# Engineering a nanobody against a SnoaL-like domain-containing protein

The target is a SnoaL-like domain-containing protein.

Target sequence: MSLEQNKNRAIAFYEMAYNGNPKKAIENFVGKEYIQHNPHVEDGTLGFINYFERMHAEYPNKSIEFVRCIAEGDLVALHTHQTWPDQDEYVTMDFFKFDDNGKICEHWDVIQQISKVSKNLNTMY

Starting nanobody, numbered sequentially along the chain: QLQLVESGGGLVQAGGSMRLSCAASRNIDGYEMGWHRQAPGKQRELVAKIGNRNIEYADSVKGRFTISRDNTKNTVYLQMNSLKVEDTAVYYCAAEQIRLGEEYWGQGTQVTVSS

Folding the sequences together gives this model.
Amino acid sequence: MSLEQNKNRAIAFYEMAYNGNPKKAIENFVGKEYIQHNPHVEDGTLGFINYFERMHAEYPNKSIEFVRCIAEGDLVALHTHQTWPDQDEYVTMDFFKFDDNGKICEHWDVIQQISKVSKNLNTMY
Amino acid sequence: QLQLVESGGGLVQAGGSMRLSCAASRNIDGYEMGWHRQAPGKQRELVAKIGNRNIEYADSVKGRFTISRDNTKNTVYLQMNSLKVEDTAVYYCAAEQIRLGEEYWGQGTQVTVSS
């Protein structure tokens, strides 16, 4: 499996999930397991689906932008900028691990709300 | 820090009605709000929750309890009708910021349903 294929898979997976299709995202991109390390999301594929269905039901007009994507070995890291209408903006860093069949099997993230105050003139993304 | 203060609890006869209120210290627009309860010797359980678009009820209260919110007053309500002795518990207001997963809890208000 090429690193470029895994980058494209991670982006397509998250794009599909954030656009309200988390069941299809799981079916297309995840193998036997999905190990979740975000403490606010239940483990497994059902936990992923429930989380993203809840998010979409409450915020159907949210958007995600993939700012940077890197890959090494069996890991892909995504840097995203997210806009959530009626709330605020966020940046995330996400790691996805791939199995030998090119399926996603494990996920870690950090999420940070974009600061309205900065000591510099640069964005957080 | 978001602070939540419950009010409206007390003693009520079975079959009666009661309304709980939860006042938030600031804007609740981005929060999923909810009521949980804990009876003596039992684990805390969800009663009802209300998000931006959606409402959910525990099966044990569906059709009897109604959750509502007034974002202009930063307040959440729980209207409890057809109360049963088994509804006796401390009722807690809760708030969750969905994206970040941060949770806030009130101190609770006692509801006692007598037969």

All structures and effects on binding described here are computed rather than measured.

## The contacts around target R54 and E58

The first mutant makes the edits E32W and G101T in the starting nanobody, our initial template. Its predicted affinity is much lower. In the template, E32 in CDR1 forms a salt bridge with target R54, and the backbone of G101 in CDR3 hydrogen bonds to target H40. The mutant cannot be placed reliably, so we can only infer that the lost charge, the added bulk or both are responsible.

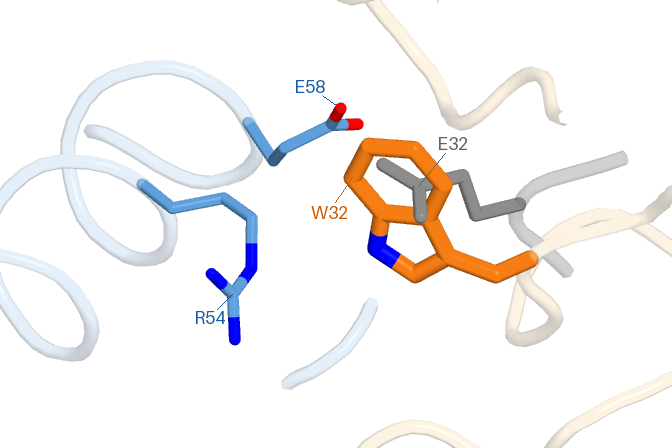
E32W beside target R54 and E58, with the old side chain gray, the new one orange and target residues blue. In every panel, a dashed line is a polar contact in that particular model; the text follows the consensus of the predictions, so the two can differ.

The next mutant combines N52S, R99L and L100P, and the predicted effect is strongly negative. Template N52 in CDR2 hydrogen bonds to target E58, R99 to target Y18, Y51 and Q82, and the L100 backbone to target H40. No dependable structure emerges, but leucine lacks arginine's polar tip, and proline could distort CDR3.

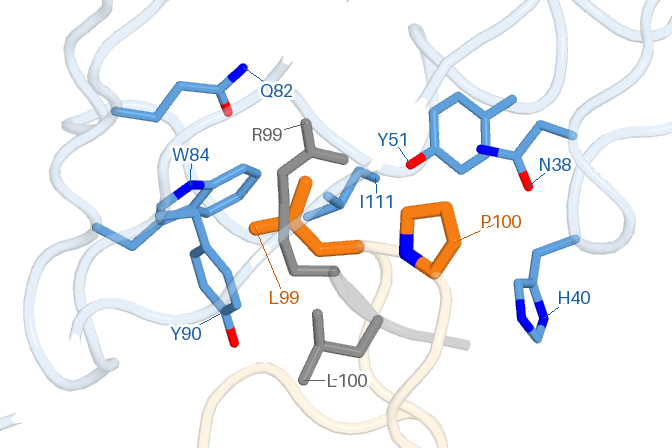
R99L and L100P among target H40, Y51, Q82, W84, Y90 and I111.

Pairing R53K with N54D is predicted to be harmful. Binder R53 rests against target E58 and P60, while binder N54 hydrogen bonds to target E58 and the A57 backbone. The new arrangement is uncertain, although an aspartate beside that glutamate would be expected to repel it.

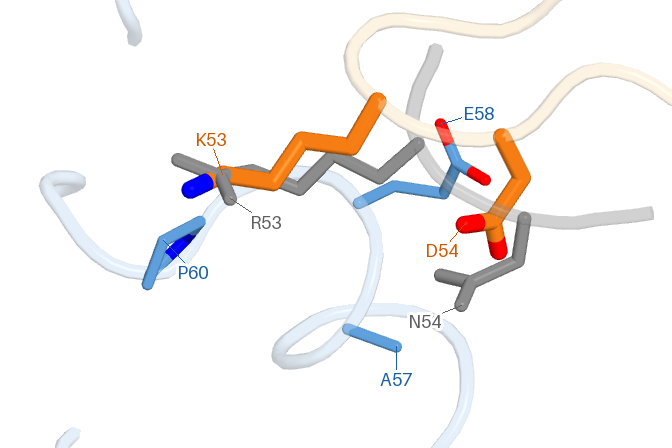
R53K and N54D beside target A57, E58 and P60.

With E32N and R99L, predicted affinity is lower. Neutral asparagine cannot keep the salt bridge to target R54, and leucine cannot reproduce the side-chain hydrogen bonds of binder R99. Either loss could matter, and the mutant's own contacts are unresolved.

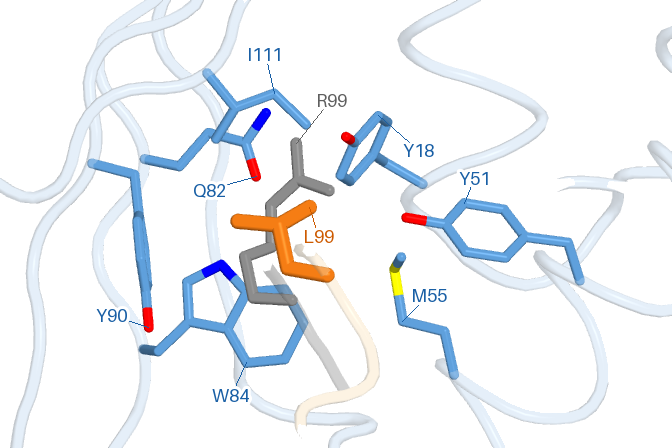
R99L among target Y18, Y51, Q82, W84 and Y90.

E32H together with N54G has a large negative predicted effect. Histidine removes the negative charge facing target R54, and glycine removes the side chain that bonds to target A57 and E58. Without a trustworthy pose, a weaker hold on this helix remains an inference. The starting nanobody is still the template.

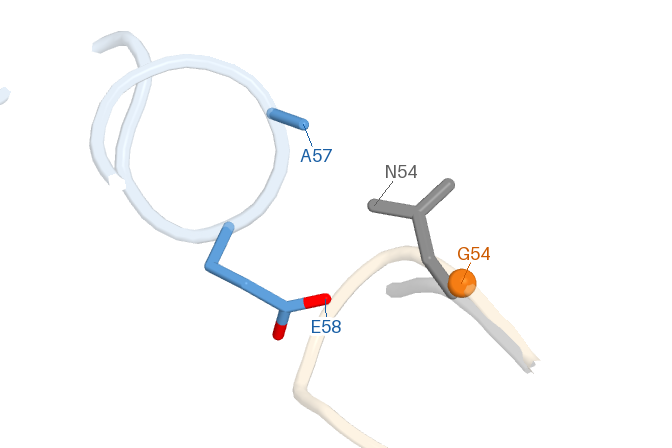
N54G near target A57 and E58, with the mutant laid onto the template's pose.

## CDR3, the aromatic patch and neighboring loops

The combination of D29S, N54S and R99V is predicted to be helpful. Binder D29 has no stable partner, whereas the S29 backbone hydrogen bonds to target Y59. Binder S54 keeps a hydrogen bond to target E58, and binder I98 trades its packing against target E58 for M55. V99 still touches target W84 and Y90 but gives up arginine's hydrogen bonds, so the serines may be outweighing a cost at position 99. All three edits enter the new template.

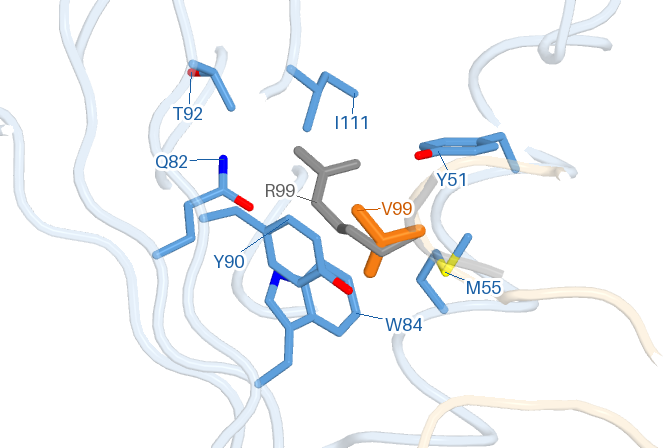
R99V among target Y51, M55, Q82, W84 and Y90.

On this template, V99R and L100I give a much higher predicted affinity. Where valine only meets target W84 and Y90, arginine also packs against M55 and I111 and hydrogen bonds to Y14, Y51 and Q82. Its long stem and polar tip appear to suit a hydrophobic patch that also offers hydroxyl and amide groups.

Binder I100 keeps leucine's packing against target Y90 and I111 but loses the backbone bond to target H40, which now bonds to binder E102. Binder Q97 switches its hydrogen bond from target Y90 to Q113, and binder I98 gains contact with target W84. The two edits cannot be credited separately. Both are carried forward, making this mutant the template.

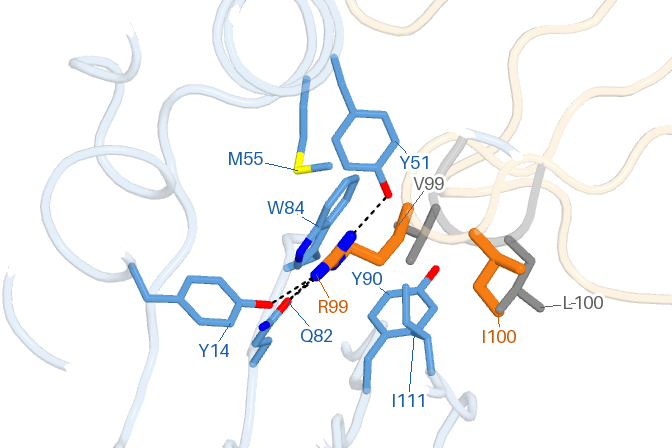
V99R and L100I among target Y14, Y51, Q82, W84, Y90 and I111.

For G30I with N52A, the predicted effect is strongly negative. Binder G30 only grazes target Y59 and D88, while isoleucine packs against D88. Binder A52 retains a backbone bond to target E58 and contact with Y59, but loses asparagine's side-chain bond to the E58 backbone. That loss, or the reduced flexibility of CDR1, may outweigh the new packing.

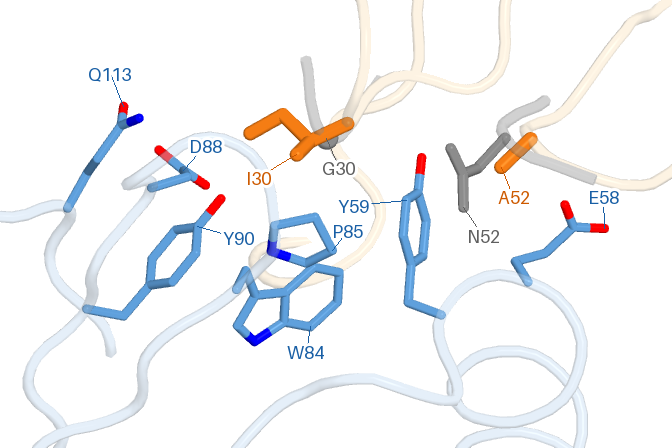
G30I and N52A with target residues including E58, Y59 and D88.

Introducing E96R and G101L is predicted to be very harmful. Binder E96 forms a salt bridge with target R54; arginine puts a like charge there and pairs with target E58 instead. L101 exchanges glycine's backbone bond to target H40 for contacts with Y51, R54, M55 and Y59. The nanobody shifts, bringing CDR2 to target D86 and breaking the salt bridge of binder E32. New contacts evidently need not compensate for those they displace.

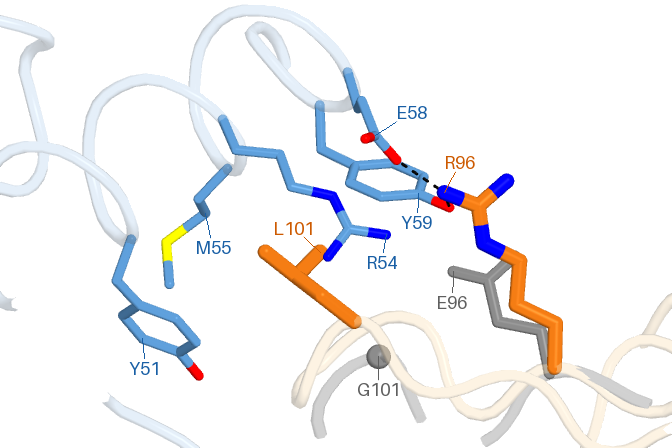
G101L and E96R near target Y51, R54, M55, E58 and Y59, with the template laid onto the mutant's pose.

Predicted affinity is far lower for G30I with R99Q. I30 packs against target D88 and bonds through its backbone to Y59. Glutamine hydrogen bonds to target Y18 and Q82 but lacks arginine's side-chain bonds to Y14 and Y51 and its contact with Y90. The bonds from binder Q97 to target Q113 and from binder E102 to target H40 also disappear. Glutamine may be too short, though G30I could share the blame.

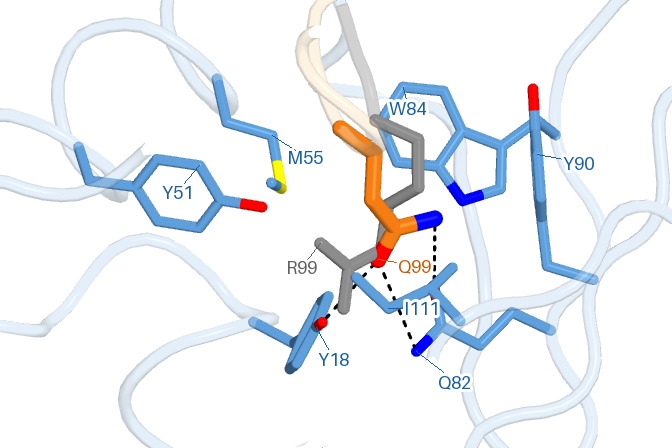
R99Q among target Y18, Y51, Q82, W84 and Y90.

The mutant carrying N52P and R99V has a much lower predicted affinity. Proline lies against target E58 and Y59 without asparagine's hydrogen bonds. Valine keeps a backbone bond to target Y51 and touches W84 and Y90, but no longer engages Y14, M55, Q82 or I111. Since V99 also appears in an earlier favorable mutant, its effect must be read alongside the accompanying edits.

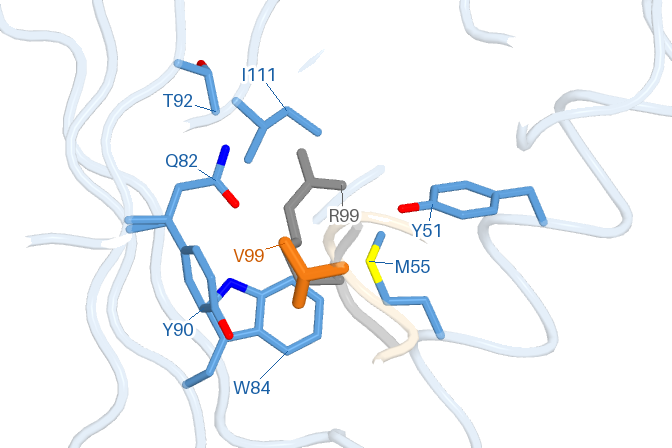
R99V with target Y51, M55, Q82, W84, Y90 and I111.

## The CDR1 and CDR2 rim and the CDR3 tip

S29D with I98D is predicted to be very harmful. In the template, S29 lies against target D86, and I98 against target Y59 and W84. The mutant's placement is unreliable, but one aspartate would plausibly face another acid, while the second would have to shed water to sit between aromatic rings.

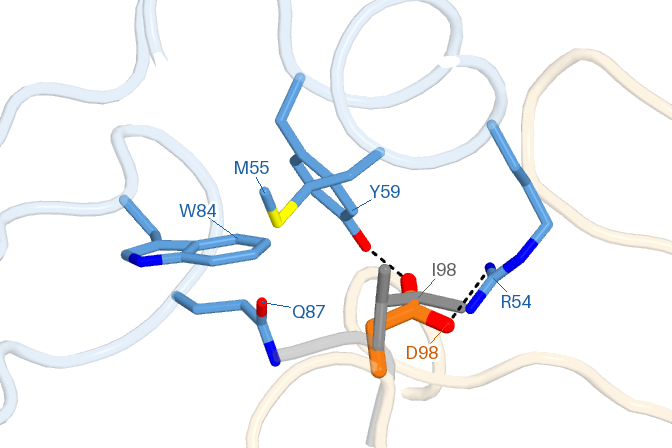
I98D near target R54, M55, Y59, W84 and Q87.

A large negative predicted effect follows from S54D and E102R. Binder S54 hydrogen bonds to target E58, and binder E102 to target H40. No convincing complex is obtained. As with N54D, repulsion from target E58 is a reasonable suspect, but so is the charge reversal in CDR3.

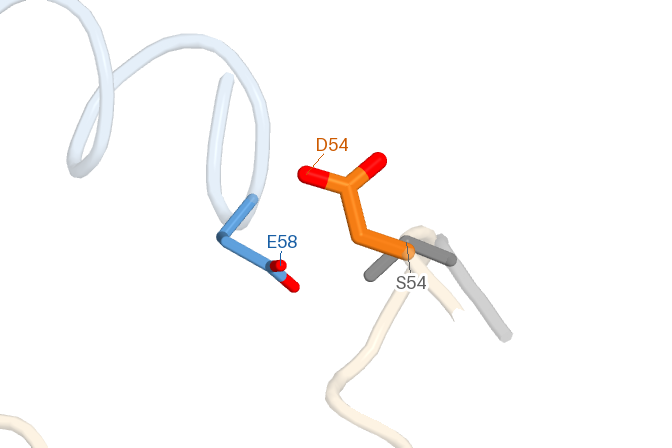
S54D beside target E58.

With G51R and R53W, predicted affinity is much lower. Binder G51 just brushes target E58, and binder R53 lies along target E58 and P60. The bulky replacements may crowd CDR2, although the modelled structure is too uncertain to show this.

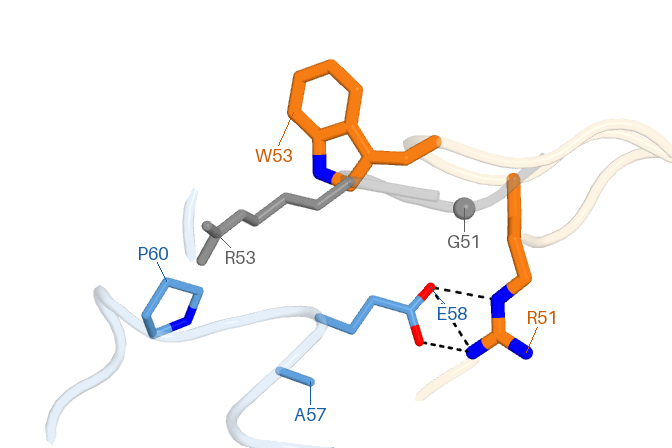
R53W and G51R near target A57, E58 and P60.

Combining R99F and E102L is predicted to be strongly harmful. Phenylalanine packs broadly against target M55, Q82, W84, Y90, T92 and I111, yet its ring cannot replace arginine's hydrogen bonds. L102 loses the bond to target H40 and finds no lasting partner, and binder G101 also releases H40. Hydrophobic contact seems a poor substitute for these polar links.

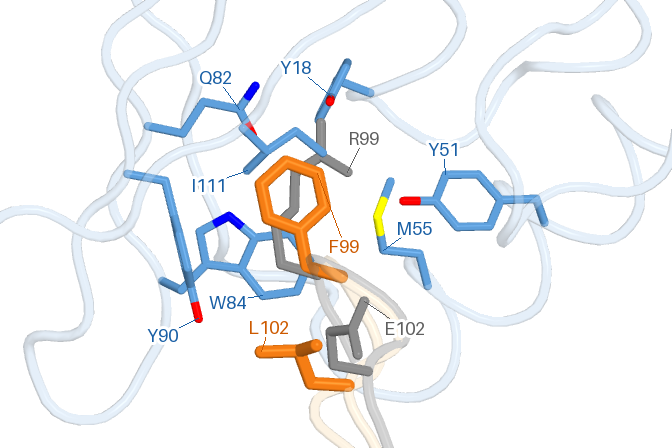
R99F and E102L with target residues including M55, Q82, W84, Y90 and I111.

The predicted effect of R99L with I100P is strongly negative. Leucine stays against target W84, Y90 and I111, but its hydrogen bonds are limited to backbone links with Q87 and Y90. Proline keeps isoleucine's packing partners, while binder I98 gains contacts with target Y51 and R54, and binder Q97 and E102 lose their bonds. These changes suggest a rearranged, less complementary CDR3.

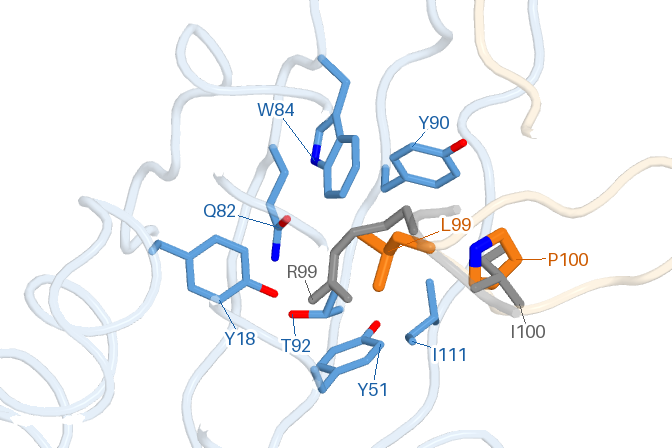
R99L and I100P among target Y51, Q82, W84, Y90 and I111.

S29T and G51N together yield a far lower predicted affinity. Locally both look productive: threonine adds hydrogen bonds to target D86 and Y59, and asparagine packs against target E58, which glycine hardly reaches. However, binder R53 and S54 lose their bonds to E58, and R53 leaves target P60. A side chain at binder position 51 may push its neighbors out of place.

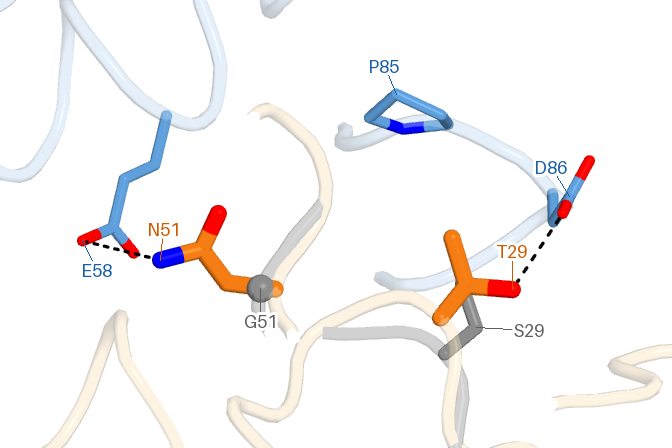
S29T and G51N with target E58, P85 and D86.

The triple mutant S29R, R53F and S54M is predicted to be very harmful. R29 touches target D86, as serine does. F53 keeps contact with target E58 but loses P60, and M54 replaces serine's side-chain bond to E58 with packing and a backbone bond. Binder N52 also loses its bond to the E58 backbone, and binder E96 its salt bridge to target R54, so part of the cost may be indirect.

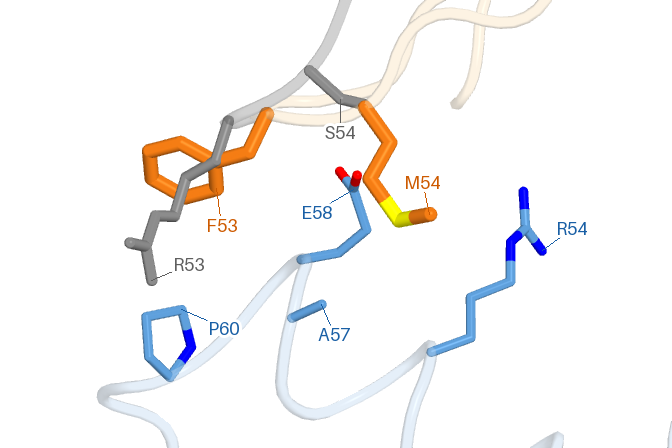
R53F and S54M near target R54, A57, E58 and P60.

For S54R, E96L and E102P, predicted affinity is much lower. These edits replace the side chains that bond to target E58, R54 and H40, respectively. Arginine could in principle pair with E58, but there is no reliable structure to support that or to apportion the loss.

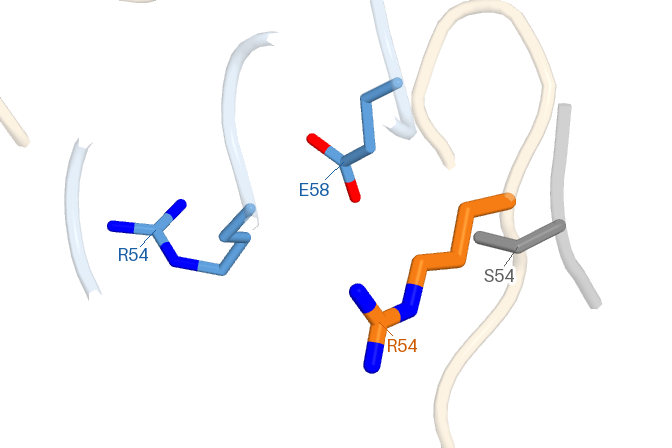
Binder S54R beside target R54 and E58.

## The whole interface

The best design is the template established by V99R and L100I. It differs from the start by D29S, N54S and L100I, its predicted affinity is much higher, and its interface is modelled with confidence.

Final nanobody: QLQLVESGGGLVQAGGSMRLSCAASRNISGYEMGWHRQAPGKQRELVAKIGNRSIEYADSVKGRFTISRDNTKNTVYLQMNSLKVEDTAVYYCAAEQIRIGEEYWGQGTQVTVSS

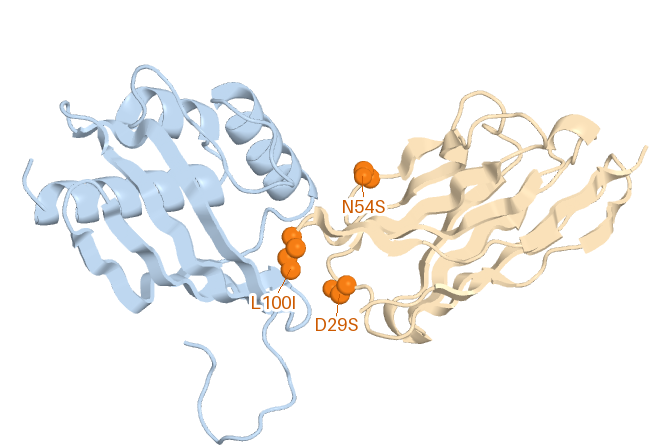
The final complex, with the target pale blue, the binder pale orange and side chains that differ from the start as orange spheres.

Because every mutant combines edits, preferences at single positions are inferences. In CDR3, the predictions favor arginine at 99, which both packs against target M55, W84, Y90 and I111 and hydrogen bonds to Y14, Y51 and Q82. Hydrophobic I98 and I100 flank it. Around this core, binder Q97 bonds to target Q113, binder G101 and E102 hold target H40, and the acidic E32 and E96 pair with target R54.

In CDR2, the predictions favor hydrogen bonds around target E58, supplied by N52, the R53 backbone and a small, neutral S54, with R53 also reaching target P60. They favor serine at binder position 29, beside target D86, and glycine at 30 and 51.

The predictions disfavor designs with aspartate at binder positions 29, 54 or 98, larger residues in place of the interface glycines, or proline in the contact loops. They also disfavor removing the acids that face target R54 or, in most combinations, trading polar bonds for hydrophobic bulk.